The target is a carboxypeptidase regulatory-like domain-containing protein from a Methylobacteriaceae bacterium. Its site is a face of beta strands and neighbouring loops, where hydrophobic side chains lie beside acidic ones. The binder is a nanobody, numbered sequentially along its chain rather than by an antibody scheme. All structures and effects on binding here are a model's predictions, presumably reasonable but never measured.

Target sequence: MSNLNAGKIALAVAAAATMFASLNAPAKAQNLPLVGVWTESVHDAQGKPFAVIVDEFRADGMIHVRMMVTNGITDYVGRYEVASASTITVRFDDYGPKQNCVAVCLPIPPVVPMGVVQTMNVQFPNDYTMVINGEEFHRQM

Starting nanobody: EVQLVESGGGLVQAGESLRLSCAASGSISNAIAVGWYRQPPGKQREGVAAINFQDIKSYAESVKGRFAISKANAKNTVYLQMNSLRPEDTAVYYCKVHYLGNHYWGQGTQVTVSS

Predicted starting complex, target first:
């Protein structure tokens, strides 16, 4: 007897759920407006750029982050994926430079773990602003 | 998530020194920058000192030559040595750690400099 009501509803719901699943498919790829070049500037106490972070998200799933300070540039490369409407995953696979050479060469450790998948929250308040985990980035150019 | 705990604040007389510490619950060797900010009474929070991952340091003009920032990556700790303190250095001092894609603030430590 419980099977009768569940079966009839399930069959109708299953047919509608099949059509419903086709109609309600979550946004694959999560059409986030990530692709492009984004910049965050960290300013010192005098309002001058202290560090500049440039994120490039490519359509092929590559990410390149360049960090620029007064006397140096560090680059990180890896891959990203859209995980939901408000999250991405990022894995950095390489970075440079790996050493600083003055009189001798000393290693420079990475500022993020290499090869580790990290989940980041993303929001797009407007077409020119991206917020990653509370850090505001502005679309370049 | 990284938690930051400042310590070393207190009440001192003008001309004296204090050393602030900021202990992080996570690695600071991974930080793009770490820094100290302060909020004087009735004013907005302002930058005091910062050090980036390449050990480039920046200071507010009002503290140059008196304050020194340093970090001990092995201890996940950032320091602010404050010498020749003045009454206008009175503020709540905050540390901030800026990672790639996020940042964290401490809850602050009070520094009061009496004349």
């Amino acid at each position: 007897m419980s099977n009768l009501n569940a079966g009839k509803i399930a069959l109708a719901v299953a047919a509608a759920a099949t059509m419903f699943a086709s109609l309600n498919a979550p946004a694959k790829a999560q059409n986030l407006p990530l692709v492009g070049v984004w910049t965050e500037s960290v300013h010192d106490a005098q309002g001058k750029p202290f560090a500049v972070i440039v994120d490039e998200f490519r359509a092929d799933g590559m990410i390149h982050v360049r960090m620029m300070v007064t006397n140096g540039i560090t680059d990180y490369v890896g891959r990203y994926e859209v995980a939901s409407a408000s999250t991405i995953t990022v894995r950095f696979d390489d970075y440079g430079p790996k050493q600083n050479c003055v009189a001798v060469c000393l290693p420079i450790p990475p500022v993020v773990p290499m090869g580790v998948v990290q989940t980041m929250n993303v929001q797009f308040p407007n077409d020119y602003t991206m917020v990653i985990n509370g850090e505001e980035f502005h679309r370049q150019m | 998530e990284v938690q930051l705990v400042e310590s070393g604040g207190g009440l001192v007389q003008a001309g004296e020194s204090l050393r602030l510490s900021c202990a992080a619950s996570g690695s600071i060797s991974n930080a793009i920058a770490v820094g100290w900010y302060r909020q004087p009474p009735g004013k907005q929070r302002e930058g005091v000192a910062a050090i980036n991952f390449q050990d480039i340091k920046s200071y507010a003009e009002s503290v140059k030559g008196r304050f020194a920032i340093s970090k001990a990556n092995a201890k996940n700790t950032v320091y602010l040595q404050m010498n020749s303190l003045r009454p206008e250095d009175t503020a709540v001092y905050y540390c901030k750690v800026h990672y790639l894609g996020n940042h964290y603030w401490g809850q602050g430590t009070q520094v009061t400099v009496s004349s």

Each design mutates the incumbent, the best nanobody so far. Mutated residues always belong to the binder.

The first design combines S29->M in CDR1, N52->V in CDR2 and H103->R in CDR3. S29 grazes target P110 and V111, N52 rests on target F50, and H103 hydrogen-bonds to target E135. Summary for this trio: a large predicted setback. No reliable pose emerges, so the responsible mutation cannot be identified.

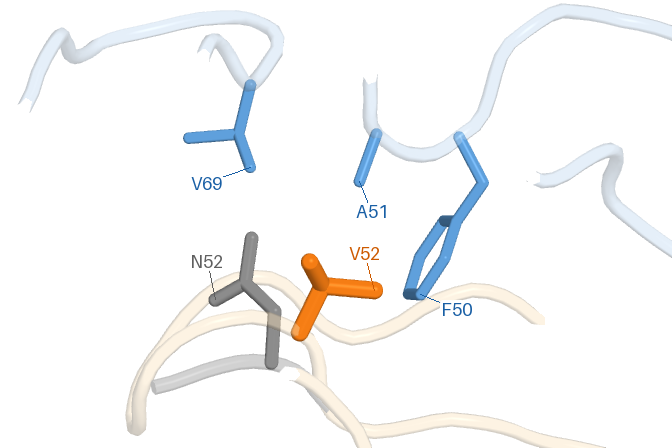
N52->V, laid onto the earlier pose near target F50 and V69, with the old side chain gray, the new orange and the target blue. These views use one predicted model apiece and draw its polar contacts as dashes; some don't hold up in repeat predictions, and the text doesn't count them.

Next is H98->K in CDR3, where histidine hydrogen-bonds to target E40 and touches V42. Here is the call: predicted binding is up. Lysine forms salt bridges with target E40 and E135 while still touching V42. Its reach and dependable positive charge probably suit these glutamates better. This design becomes the incumbent.

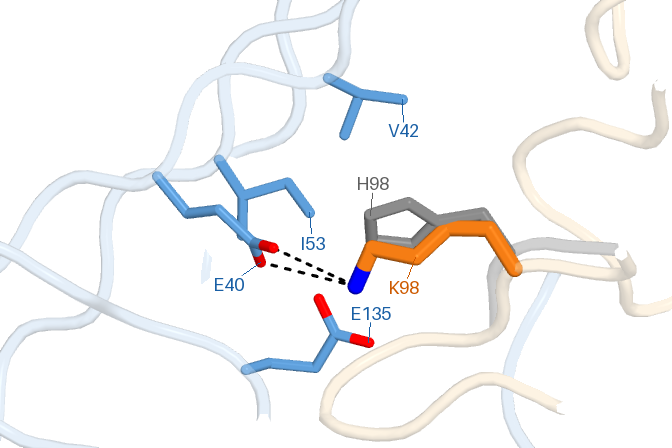
H98->K with target E40, V42 and E135.

Now come N30->I in CDR1, with S58->I and Y59->N in CDR2. N30 touches target V111, S58 hydrogen-bonds to target D44 and the A45 backbone, and Y59 bonds through its backbone to target Q46. If these go ahead, the incumbent is expected to remain much the better binder. The model finds no convincing pose. Losing the serine hydroxyl may matter, though it is not tested alone.

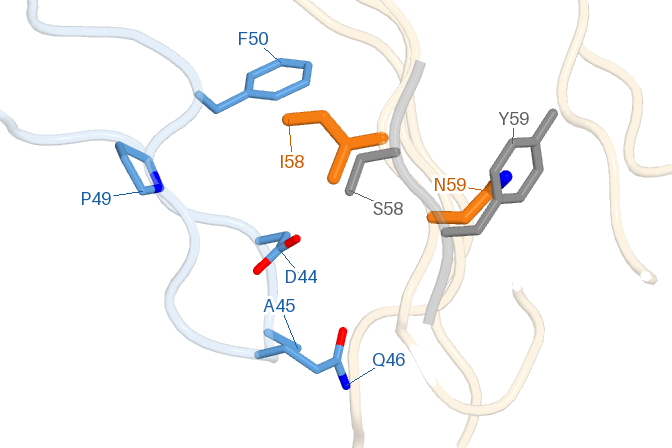
S58->I and Y59->N beside target D44, A45 and Q46.

The following design pairs N30->Y with Y99->R and G101->L in CDR3. N30 touches target V111, Y99 has no steady partner, and G101 makes a backbone hydrogen bond to target N133. Summary for these mutations: a large predicted improvement. The pose shifts, with Y30 lying along target P110 through P113 and L101 meeting target F92, M120 and F137, while R99 only brushes Q118. Covering two hydrophobic patches is a plausible cause, but no single mutation can claim the credit. All three carry forward.

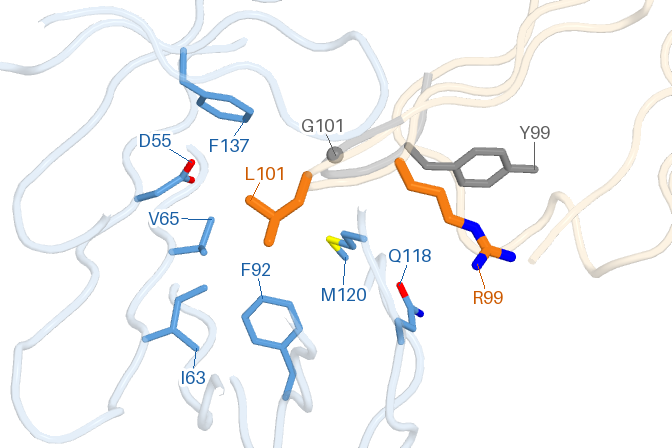
G101->L and Y99->R near target F92, Q118, M120 and F137.

Consider N52->Y with Y59->N. N52 rests on target F50, and the Y59 backbone bonds to target Q46. Here is the call: modelled binding is down. N59 keeps that bond and Y52 adds contacts with target D44 and A45, but binder S58 loses its bond to A45 and binder I32 leaves target F50. The larger ring may disturb its neighbours, and the incumbent stays.

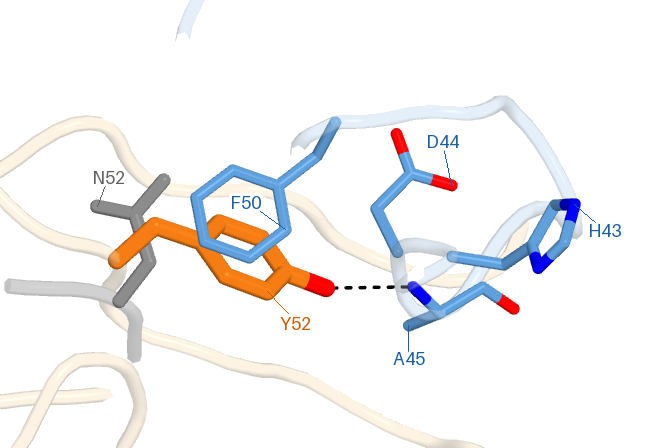
N52->Y beside target D44, A45 and F50.

Another design makes Y30->K, F53->Y and L101->N. Y30 covers the target's P110 to P113 loop, F53 in CDR2 touches target F50, M67 and V69, and L101 meets target F92, M120 and F137. With these changes, the incumbent is predicted to bind far better than its challenger. No dependable pose remains. Each mutation brings a more polar group to a hydrophobic surface, so any could contribute.

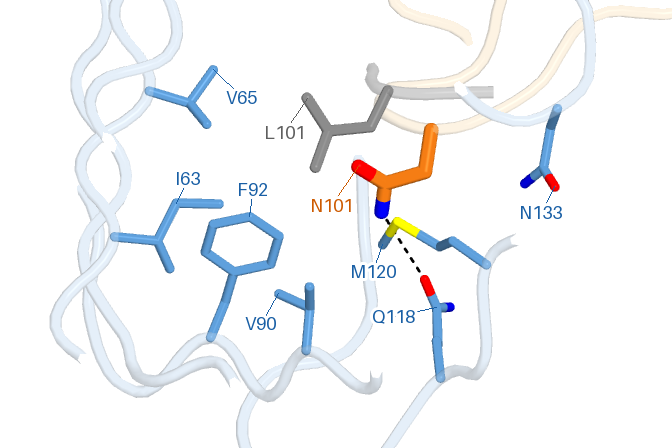
L101->N near target F92, M120 and N133.

Then comes Y30->W with Y59->N, again changing the ring on the target's proline loop and the residue bonded to target Q46. Summary for this pair: a neutral change in predicted binding. W30 covers target V111, V112 and P113, and N59 keeps the backbone bond. Either ring seems to serve at 30, and tolerance of N59 here casts suspicion on N52->Y in the earlier pair. The incumbent is retained.

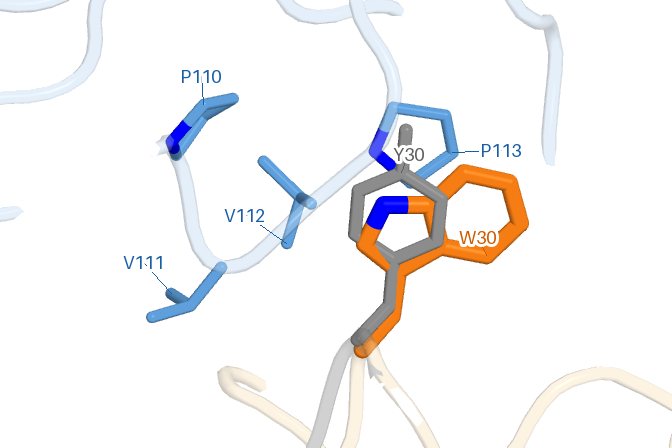
Y30->W against target P110 through P113.

K98->Y replaces the lysine that pairs with target E40 and touches V42 and E135. Here is the call: computed binding is down. The pose moves, placing Y98 on target I53, M67 and V69 and pulling binder Y30 off target V112 and P113. The new hydrophobic contacts apparently cannot repay the lost salt bridge and loop coverage, so lysine stays.

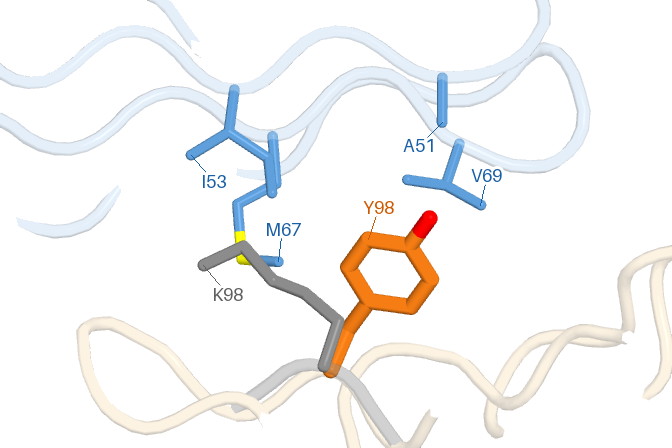
K98->Y near target I53, M67 and V69, with the old binder laid onto the new pose.

L100->I alters a CDR3 residue nestled among target I53, V65, M67, Y76, F92, V111 and V112. If it goes ahead, the incumbent is expected to be roughly matched as a binder. Isoleucine loses F92 and V111 but keeps the rest, suggesting that this pocket accepts a similarly sized aliphatic side chain. Leucine is kept.

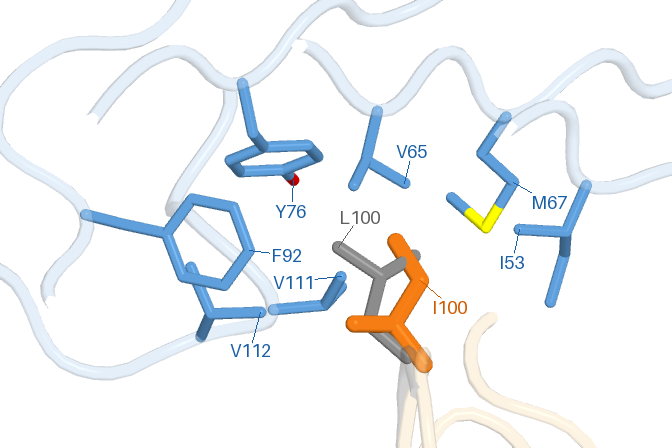
L100->I among target I53, V65, M67 and Y76.

L100->P with L101->I changes that pocket residue and its neighbour on target F92, M120 and F137. Summary for the two: a large predicted setback. P100 reaches only target I53, V111 and V112, while I101 loses F137 and meets the acidic D55. Proline probably underfills the pocket and may constrain the loop, though I101 could share the blame.

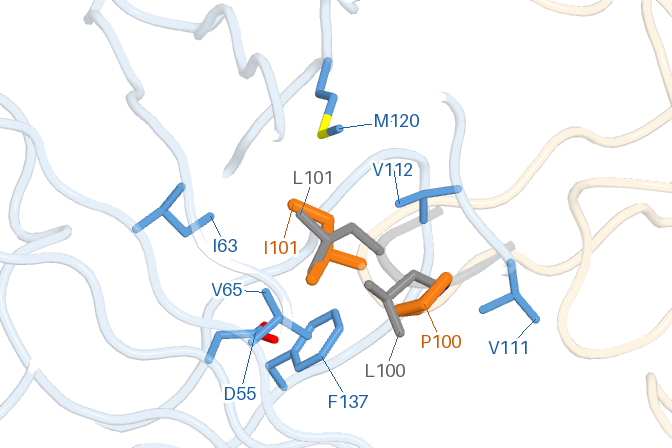
L100->P and L101->I near target D55, V111, V112 and F137.

The next set is S58->R, Y59->L and L100->W. S58 and Y59 hold the target's D44 to Q46 loop, and L100 occupies the pocket around target V65. Here is the call: predicted binding is down. R58 gains a salt bridge to target D44 but gives up the A45 bond, L59 keeps its backbone bond, and W100 reaches deeper to bond with target D55. Binder L101 loses target F92, hinting at crowding. Despite the added contacts, the incumbent stands.

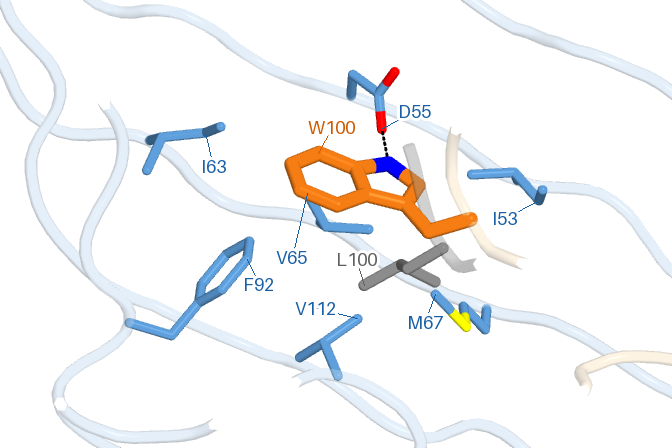
L100->W among target D55, I63, V65 and F92.

In CDR1, Y30->L and I32->T replace the ring on the target's proline loop and the isoleucine on target F50 and M67. Should these go ahead, the incumbent is expected to be the better binder by far. L30 touches only target P109, and T32 keeps only M67. Reduced hydrophobic coverage at both positions is the likely cost.

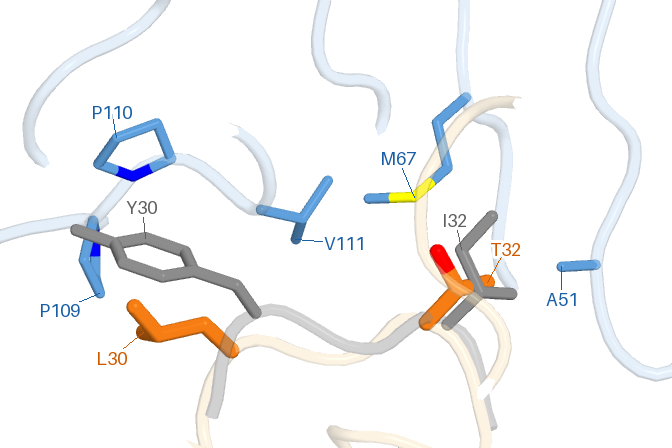
Y30->L and I32->T near target M67 and P109, with the old binder laid onto the new pose.

Y59->I and L100->D change the residue bonded to target Q46 and the leucine in the hydrophobic pocket. Summary for this combination: a large predicted setback, with no trustworthy pose. Aspartate is the likelier cause, because burying a charge is costly and position 59 has already tolerated a substitution.

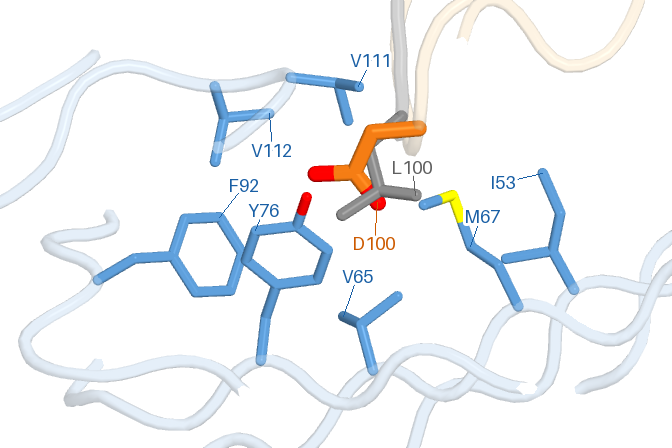
L100->D near target I53, V65, M67 and F92.

Now take A33->K in CDR1 and N102->G in CDR3. A33 scarcely reaches target F50, while N102 rests on target N133. Here is the call: modelled binding is up. K33 lies against target F50 and hydrogen-bonds to the H43 backbone. G102 makes little contact, but binder H103 gains a backbone bond to target N133 and binder L101 reaches target I132. Glycine may let the loop settle closer, although its effect cannot be separated from the lysine's. Both mutations enter the incumbent.

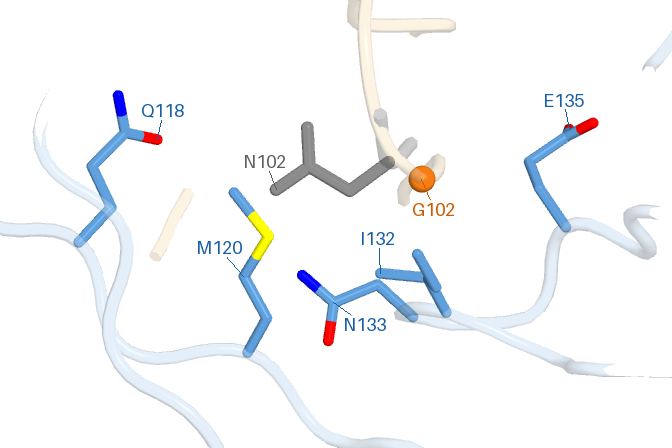
N102->G beside target I132, N133 and E135.

Y30->L, L101->D and G102->T follow. Y30 covers target V111 to P113, L101 touches target V65, F92, M120, I132 and F137, and G102 skims target I132, N133 and E135. If these proceed, the incumbent is predicted to remain far the stronger binder. The model cannot place this design confidently. A charge in the hydrophobic patch, the missing ring and a less flexible loop are all plausible causes.

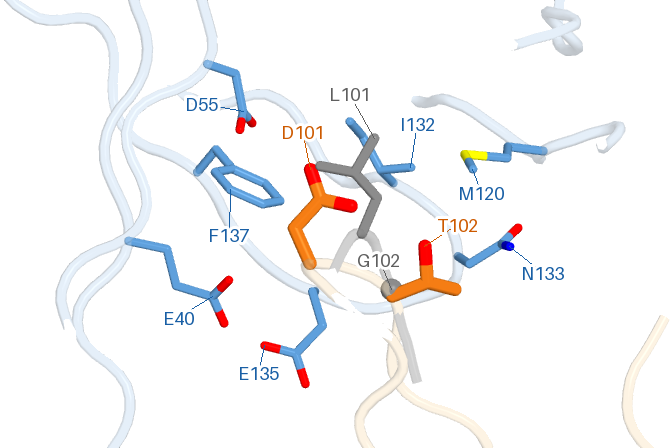
L101->D and G102->T, laid onto the earlier pose near target M120, I132, E135 and F137.

Y30->W, S58->T and L100->F change the ring on target V111 to P113, the serine bonded to target A45, and the pocket leucine. Summary for this set: a predicted setback. W30 adds target P110, T58 keeps the hydrogen bond, and F100 keeps the pocket contacts and adds target F92. These contacts do not explain the decline.

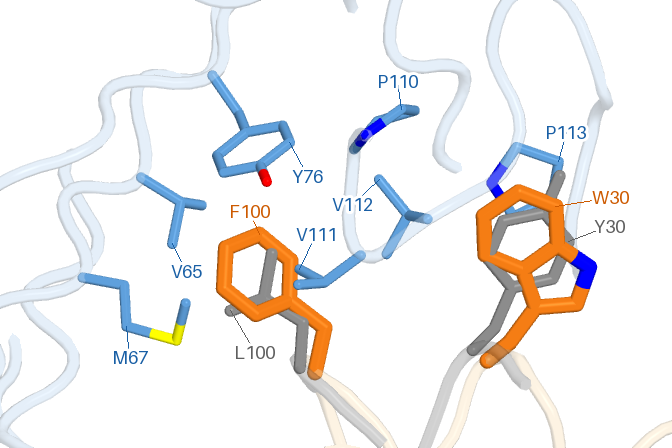
L100->F and Y30->W with target V65, M67, Y76 and P110 through P113.

The best design overall carries N30->Y, A33->K, H98->K, Y99->R, G101->L and N102->G. It has a confidently modelled interface and is predicted to bind far better than the starting nanobody.

Final nanobody: EVQLVESGGGLVQAGESLRLSCAASGSISYAIKVGWYRQPPGKQREGVAAINFQDIKSYAESVKGRFAISKANAKNTVYLQMNSLRPEDTAVYYCKVKRLLGHYWGQGTQVTVSS

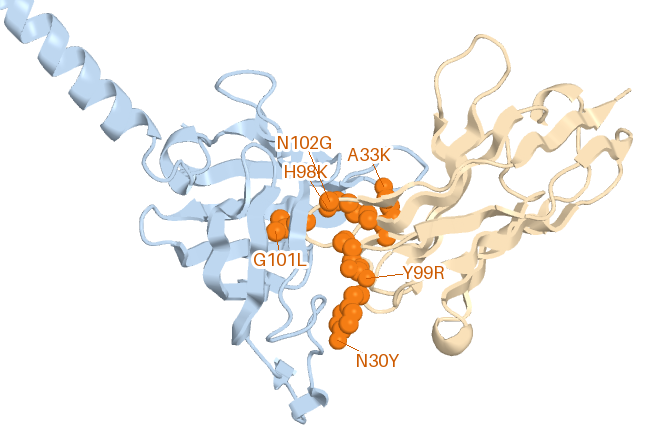
The final complex, with the target pale blue, the binder pale orange and the changed side chains as orange spheres.

The predictions favor a hydrophobic centre in CDR3: leucine or isoleucine at binder 100 for the pocket around target I53, V65, M67 and Y76, and leucine at 101 for target F92, M120, I132 and F137. They favor an aromatic ring at binder 30 against target V111 to P113, with binder I32 and F53 covering target F50 and M67. At the edge, binder K98 pairs with target E40, and binder K96 and H103 engage target E135. The preferred design also has K33 and a small S58 bonding to the target backbone, and glycine at 102, while position 59 binds through its backbone and seems more permissive.

The predictions most directly discourage trading K98 for tyrosine. From combined mutations, they also caution against charged or polar residues at 100 and 101, proline or bulky rings at 100, tyrosine at 52, and losing the ring at 30.